An isoleucine near the end of a helix sits in the middle of this site on a DUF7669 domain-containing protein from Methanoculleus. The binder is a 126-residue nanobody, numbered sequentially rather than by an antibody scheme. All structures here, and every gain or loss in binding, come from computation and have not been confirmed by measurement.

Target: MVMVTHREILHAARLLVEITGNNEFTPEEIIVVLKCAGSSHPETDIRTEMRRCSVDSPKHHYTTYDYFEDIGRGRYRLIEKGL

Starting nanobody: QVQLVESGGGPVEAGGSLRLSCAASGRISSNTLFAWFRQAPGKEREFLSVLRWSGGRMSIADSVKGRFTMSRDPAKITVYLQMNGLKPEDTAVYYCAADRNRRDLVRLLRGEADDWGQGTQVTVSS

This is the structural model for those sequences.
């Protein structure tokens, strides 16, 4: 059993931002990108890992990564180490 | 709308290479997305790659894992798909597609686009 990695999610986010030119995305958009890239990870696992990589999330802690910021209404953006 | 004409398909031996071209005309802006898809007989259309016109950047679906590279030539208003290490399972009709609004990347990844080309056949013999 292979869990979705922070790197897979980061790559998907960077792709979204690169192509759309907009540093704002939703978990639903990340899920579509990952599925298009061949991922079979459950959507709930992807959402959880996104929260772990968000500096403002209760799931974020010292062993997670500082890629995202929750900007409200279900939207995220890439920050410092995610850029 | 954008008019799209694919070319460069044909027969090729396994392990070989082809470069597909998609000549574009019409209303193309810096925000126009171009994508390559393929459809094998009896299968659903499969997304391969997307490129934003202004950025020159590209993304390739994991299914082709570094064998296919998308690029563009602004002078010829053309996008390309360089296909290396071809396998019989790459046999399909390859389609170029365009989406005038880059905000709908998710729609494009699901196989929905504003404009489509006629397709070009690639046949890879073993």
């Amino acid at each position: 059993m292979v869990m979705v990695t922070h790197r897979e999610i980061l790559h998907a986010a960077r792709l979204l931002v690169e192509i759309t030119g907009n540093n704002e995305f939703t978990p639903e958009e990340i899920i579509v990108v990952l599925k298009c890239a061949g991922s079979s990870h459950p959507e709930t696992d992807i959402r959880t890992e996104m929260r772990r990589c968000s500096v403002d999330s209760p799931k974020h802690h010292y062993t997670t990564y500082d890629y995202f910021e929750d900007i409200g209404r279900g939207r995220y953006r890439l920050i410092e180490k995610g850029l | 709308q954008v008019q799209l004409v694919e070319s460069g398909g044909g027969p090729v031996e396994a392990g070989g290479s082809l470069r597909l071209s998609c000549a574009a005309s019409g209303r193309i802006s810096s925000n126009t997305l171009f994508a390559w898809f393929r459809q094998a007989p009896g299968k659903e259309r499969e997304f391969l790659s997307v490129l934003r016109w202004s950025g020159g950047r590209m993304s390739i679906a994991d299914s082709v894992k570094g064998r296919f590279t998308m690029s563009r030539d602004p002078a010829k208003i053309t996008v390309y798909l360089q296909m290396n290490g071809l396998k019989p399972e790459d046999t399909a009709v390859y389609y170029c597609a365009a989406d005038r609004n880059r905000r709908d990347l998710v729609r494009l990844l699901r196989g929905e686009a504003d404009d489509w080309g006629q397709g070009t056949q690639v046949t890879v013999s073993s």

That isoleucine is the target's Ile19, flanked by Leu15, Leu16, Glu18, Thr20 and the loop residue Gly21. A further helical stretch supplies Glu29, Val32, Val33 and Cys36. Each mutant is compared with the parent, meaning the best design so far. Edited residues always belong to the binder, and the residues they touch belong to the target.

Q: Arg52 in CDR2 lies against Ile19 and hydrogen-bonds to the backbone of Glu18 and Ile19. Arg102 in CDR3 touches Thr20 and bonds to its backbone. Is the R52F, R102P mutant predicted to bind more strongly or more weakly than the parent?

A: Far more weakly, with no reliable pose. Neither new side chain can donate a hydrogen bond, which may leave the helix end unanchored.

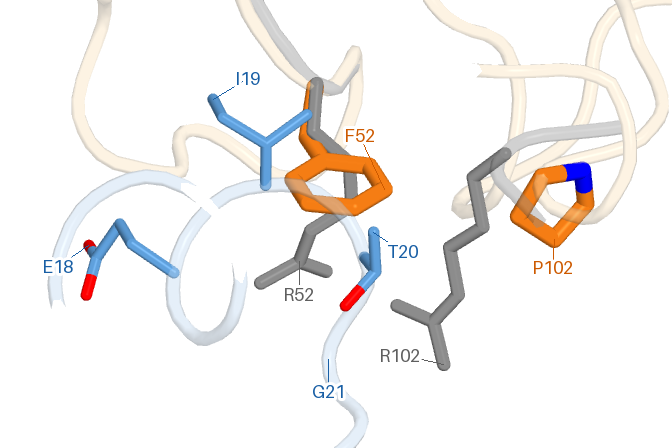
R52F and R102P laid onto the parent's pose near Glu18, Ile19 and Thr20, with old side chains gray, new ones orange and target residues blue. Dashes in these pictures mark polar contacts in a single prediction; only those that persist from model to model count as bonds in the text.

Q: Would I regret ordering R52F with R102L, which replaces the same backbone-bonding arginines, going by predicted binding?

A: Probably; it gets far worse, again without a dependable pose. Proline's rigidity therefore seems an insufficient explanation, and the lost polar groups are the common thread.

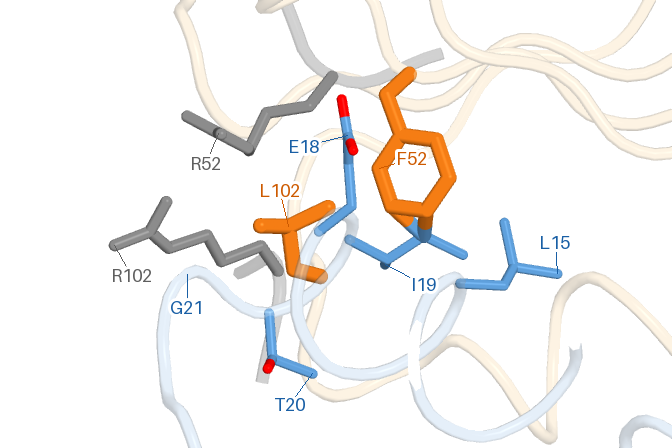
R52F and R102L beside the target's Glu18, Ile19 and Thr20.

Q: Leu105 in CDR3 nestles against Leu16, Ile19 and Thr20. Does L105W strengthen predicted binding?

A: No, it gets weaker, and the complex cannot be modelled with confidence. Tryptophan may be too bulky for this nonpolar spot.

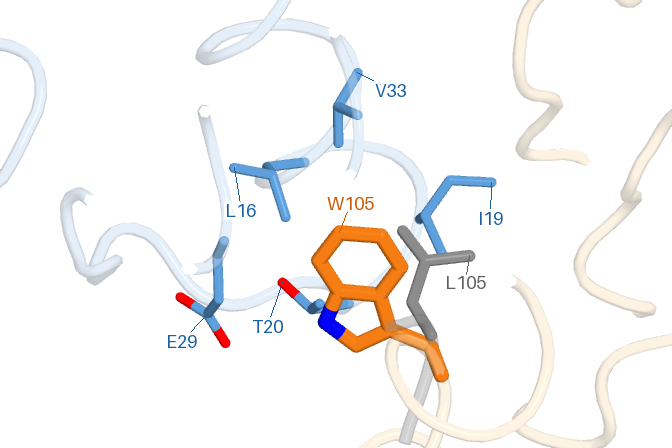
L105W among the target's Leu16, Ile19, Thr20 and Glu29.

Q: Val50 in CDR2 only grazes Ile19, while Leu105 meets Leu16, Ile19 and Thr20. Claim: the V50M, L105Y mutant is predicted to bind better than the parent. Agree or disagree?

A: Disagree; it does worse, and its pose is uncertain. A longer methionine or a buried tyrosine hydroxyl could be responsible, but the edits cannot be separated.

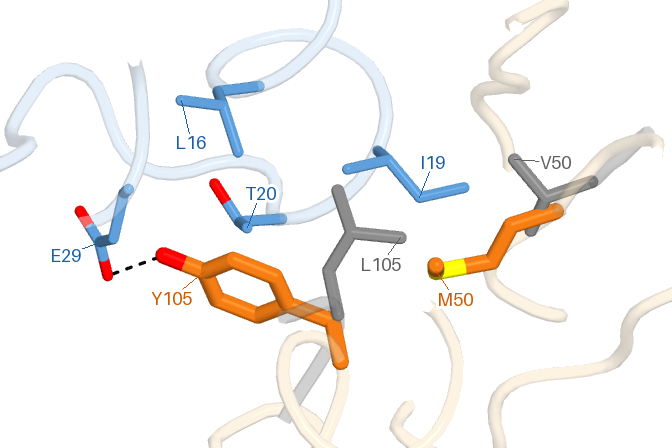
V50M and L105Y near the target's Leu16, Ile19 and Thr20.

Q: Arg102 contacts Thr20 and hydrogen-bonds to its backbone. Is R102Q expected to favor binding or disfavor it?

A: Neither, it seems, so the parent stays. Gln102 keeps the bond and touches both Ile19 and Thr20. This suggests that a hydrogen-bond donor matters here more than a positive charge.

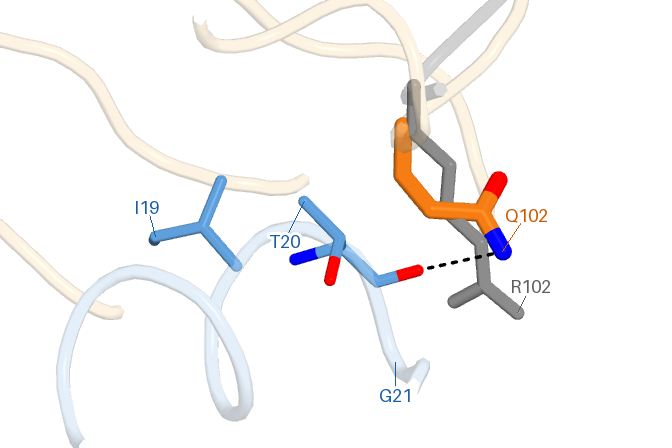
R102Q beside the target's Ile19, Thr20 and Gly21.

Q: Asp104 in CDR3 has no lasting contact with the target. Before I put D104Y on the order sheet, does it hurt predicted binding?

A: No, it helps, and this mutant becomes the parent. Tyr104 also stays clear of the target, but the binder's Arg110 now reaches Val32. The effect is presumably indirect, perhaps through the shape of the loop.

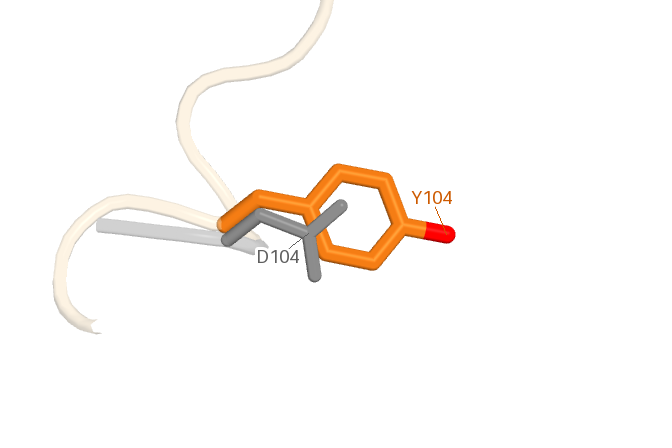
D104Y, with no target residue close enough to be drawn.

Q: In this parent, Arg102 touches Ile19 and Thr20 and bonds to the Thr20 backbone. Is the R102L mutant a stronger or weaker binder in the prediction?

A: Weaker. Leu102 retains only a nonbonding contact with Thr20. The binder's Val50 and Arg52 gain contacts with Ile19, but its Leu105 slips off Leu16 and Thr20, and its Leu109 off Val33. Given that glutamine is tolerated, the hydrogen bond probably helps seat CDR3.

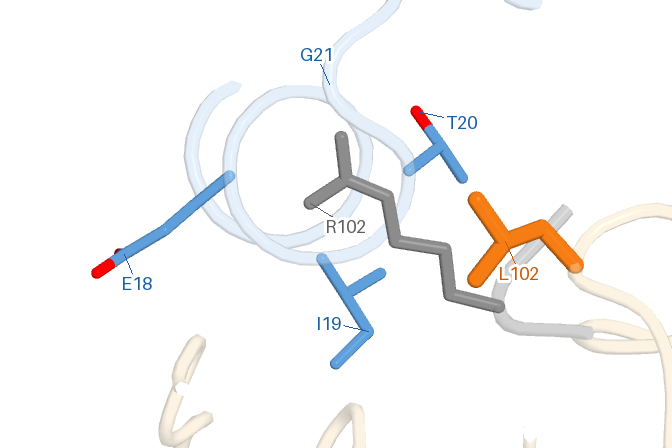
R102L near the target's Glu18, Ile19, Thr20 and Gly21.

Q: Arg57 in CDR2 rests on Leu15 and Glu18, and Arg110 in CDR3 on Val32. Does the prediction suggest I would regret ordering R57Y with R110Y?

A: Yes, binding gets far worse. Tyr110 still meets Val32, but Tyr57 hardly reaches Glu18 and leaves Leu15. Removing positive charges beside a glutamate-bearing surface is a plausible cause, though neither edit is tested alone.

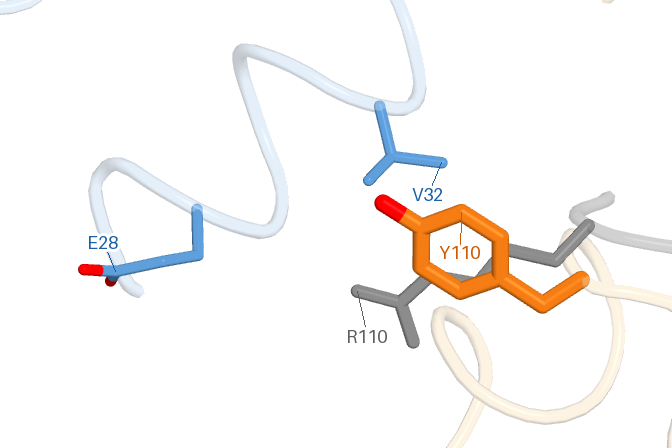
R110Y beside the target's Glu28 and Val32.

Q: Ser54 in CDR2 makes no consistent target contact, and Leu105 touches Leu16, Ile19 and Thr20. Do S54D and L105F together strengthen modelled binding?

A: Yes, and both are carried forward. Phe105 keeps leucine's partners and adds Leu15, which the binder's Ser59 also picks up. Asp54 remains out of contact. A plain aromatic ring may fill this patch without tryptophan's bulk or tyrosine's hydroxyl, although S54D could share the credit.

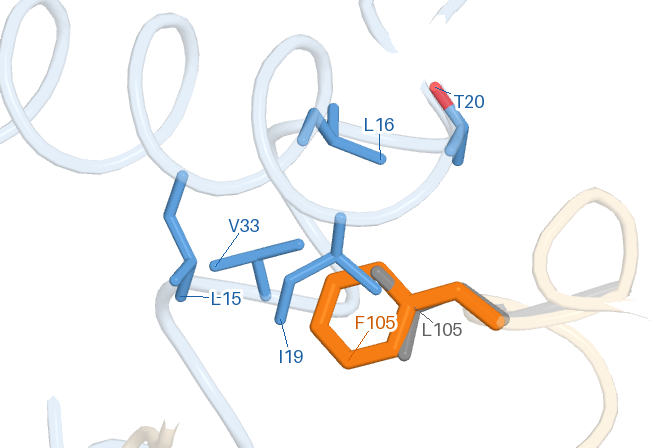
L105F among the target's Leu15, Leu16, Ile19, Thr20 and Val33.

Q: In CDR3, Arg103 just brushes Thr20 and Leu108 has no steady partner on the target. Claim: the R103L, L108F mutant is a better predicted binder than the parent. Agree or disagree?

A: Disagree; it is far worse. Leu103 settles against Thr20 while the binder's Phe105 loses that contact, and Phe108 finds no partner. These small shifts do not explain so large a drop.

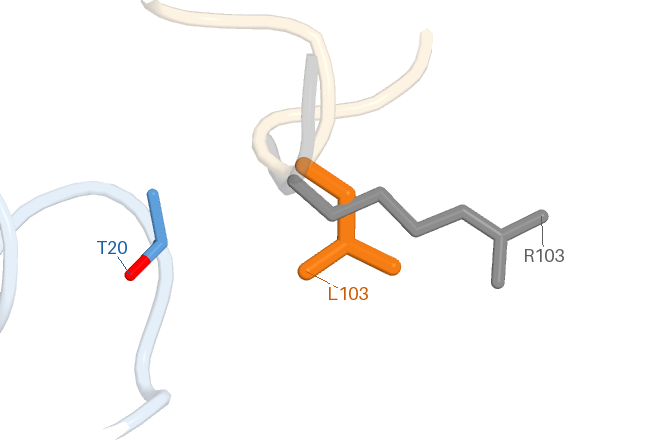
R103L next to the target's Thr20.

Q: Val106 in CDR3 sits against Glu29 and Val32. Does V106A favor or disfavor binding in the model?

A: It disfavors it. Ala106 reaches only Glu29, and the binder's Phe105 loses Thr20, although its Arg52 gains contact with Ile19. The shorter side chain probably gives up some useful packing in this parent.

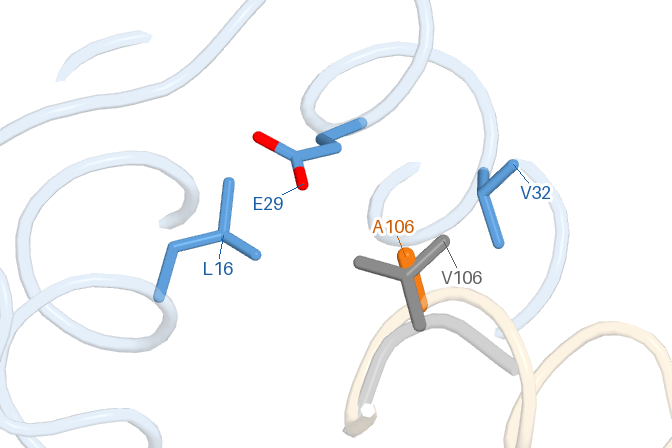
V106A near the target's Leu16, Glu29 and Val32.

Q: Asp99 in CDR3 has no regular contact with the target, and Val106 still meets Glu29 and Val32. Before I order D99I with V106A, is the pair predicted to hurt binding?

A: No, it helps, and both edits enter the parent. Ala106 again reaches only Glu29, and Ile99 stays off the target. The binder's Val50 and Arg52 close in on Ile19, while its Ser59 leaves Leu15 and its Asp62 loses a backbone hydrogen bond and contact with Ala37.

Because V106A alone does worse on the same parent, the improvement points to D99I, at least alongside alanine. It may act by changing how CDR3 folds.

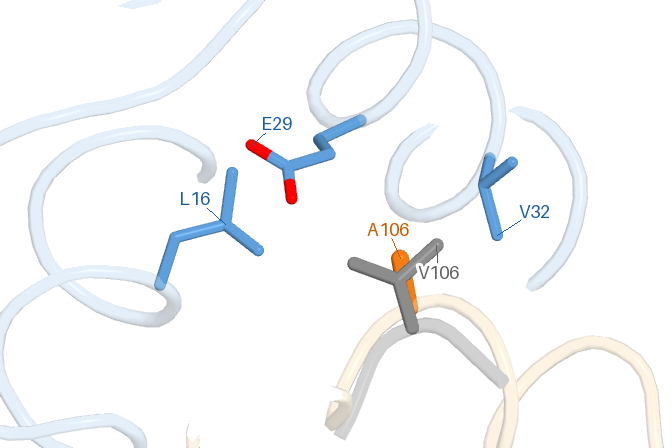
V106A in the mutant that also carries D99I, near the target's Leu16, Glu29 and Val32.

Q: Arg52 now touches Ile19 and bonds to the Glu18 backbone, and Arg102 still bonds to the Thr20 backbone. On this parent, is the R52F, R102L mutant expected to be stronger or weaker?

A: Much weaker, with no trustworthy pose. R102L alone costs less on an earlier parent, which suggests that replacing Arg52 adds damage of its own.

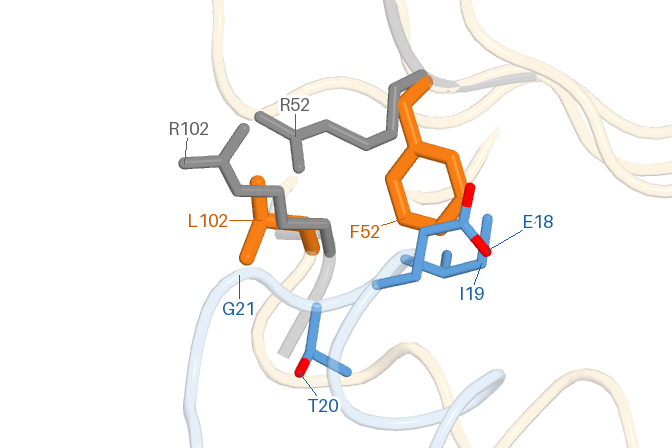
R52F and R102L laid onto the parent's pose near the target's Glu18, Ile19 and Thr20.

Q: Ala106 touches Glu29, and Leu109 in CDR3 spans Val32, Val33 and Cys36. Judging by predicted binding, are A106I and L109V a pair I would regret ordering?

A: Probably; binding gets worse. Ile106 reaches Leu16, Glu29 and Val32, but Val109 keeps only Val32, and the pose shifts. The binder's Met58 picks up Ile19, while its Arg57 loses a salt bridge to Glu18, its Arg102 the bond to Thr20, and its Phe105 the contact with Leu15. Moving bulk along the loop may tilt the nanobody off these anchors.

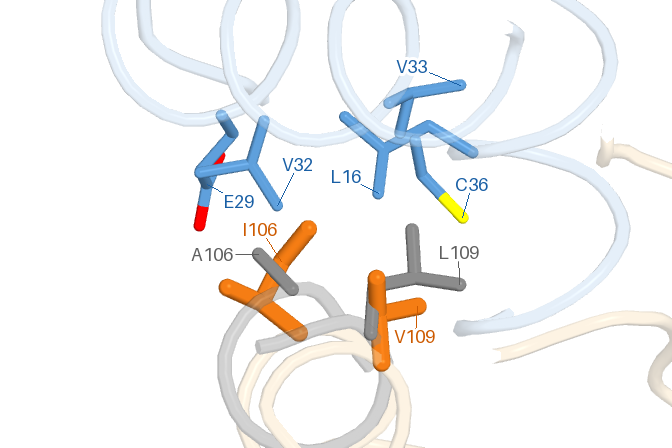
A106I and L109V facing the target's Leu16, Glu29, Val32, Val33 and Cys36.

Q: Arg52 bonds to the Glu18 backbone and lies along Ile19, while Phe105 covers Leu15, Leu16 and Ile19. Do R52N and F105Y strengthen computed binding?

A: No, it gets weaker. Asn52 bonds to the Ile19 backbone instead, and Tyr105 trades Leu15 for Thr20. The binder's Val50 also leaves Ile19, though its Ser59 and Asp62 regain Leu15 and Ala37. Asparagine's short reach or tyrosine's polar tip could each be the cause.

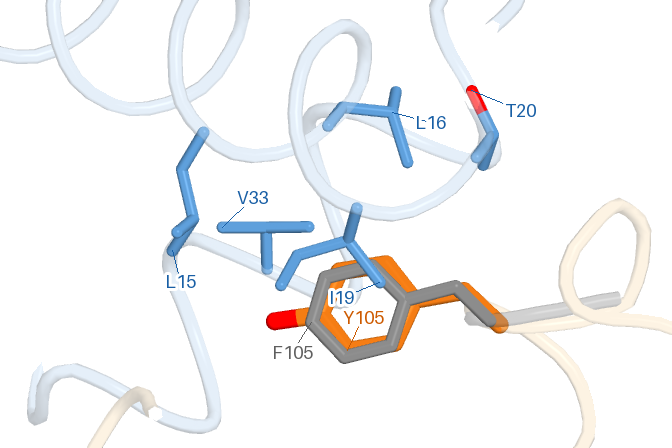
F105Y among the target's Leu15, Leu16, Ile19, Thr20 and Val33.

Q: Arg57 forms a salt bridge with Glu18, and Ala106 touches Glu29. Claim: the R57H, A106Y mutant outdoes the parent in predicted binding. Agree or disagree?

A: Disagree; it is far worse. His57 touches Glu18 and Ile19 but forms no salt bridge, Tyr106 gains no partner beyond Glu29, and the binder's Val50 loses Ile19. The missing charge pair, the added bulk or both may be to blame.

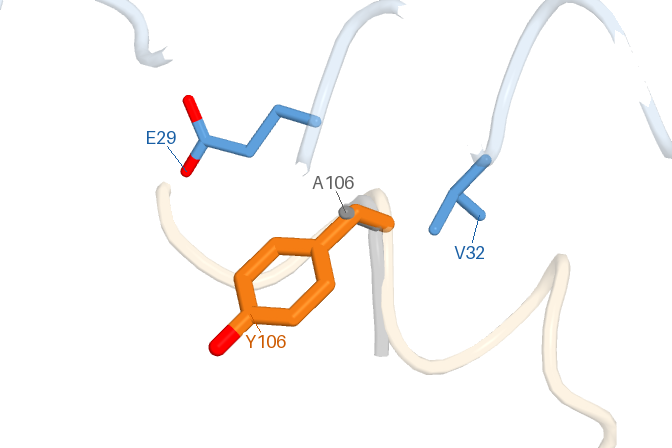
A106Y beside the target's Glu29 and Val32.

The best design overall carries S54D, D99I, D104Y, L105F and V106A. It is predicted to bind far better than the starting nanobody, and its interface is modelled with confidence.

Final nanobody: QVQLVESGGGPVEAGGSLRLSCAASGRISSNTLFAWFRQAPGKEREFLSVLRWDGGRMSIADSVKGRFTMSRDPAKITVYLQMNGLKPEDTAVYYCAAIRNRRYFARLLRGEADDWGQGTQVTVSS

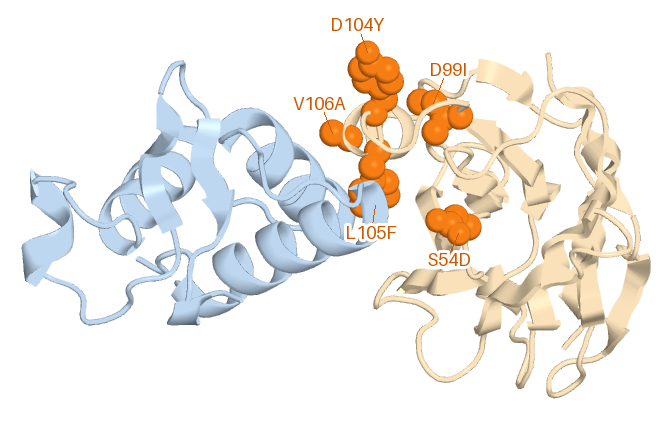
The whole final complex, with the target pale blue, the binder pale orange and side chains that differ from the start as orange spheres.

For this target, the predictions favor nonpolar cover over the helices, edged with polar anchors. The binder's Leu33 and Val50 meet Ile19, and Phe105 spreads across Leu15, Leu16 and Ile19. Leu109 spans Val32, Val33 and Cys36, supported by Arg110 on Val32 and the framework's Phe47 on Cys36.

The favored anchors are arginine at binder position 52 for the Glu18 backbone, arginine at 57 for the Glu18 charge, and a donor such as arginine or glutamine at 102 for the Thr20 backbone. Position 106 appears to suit a small side chain, with alanine coming out ahead only alongside Ile99. Away from the interface, the predictions also favor Tyr104 and Ile99 over the original aspartates.

They argue against nonpolar replacements at 52 and 102, tryptophan or tyrosine at 105, giving up Arg57, enlarging 106, shortening 109, and the R103L, L108F pair, though many of these warnings rest on edits made together.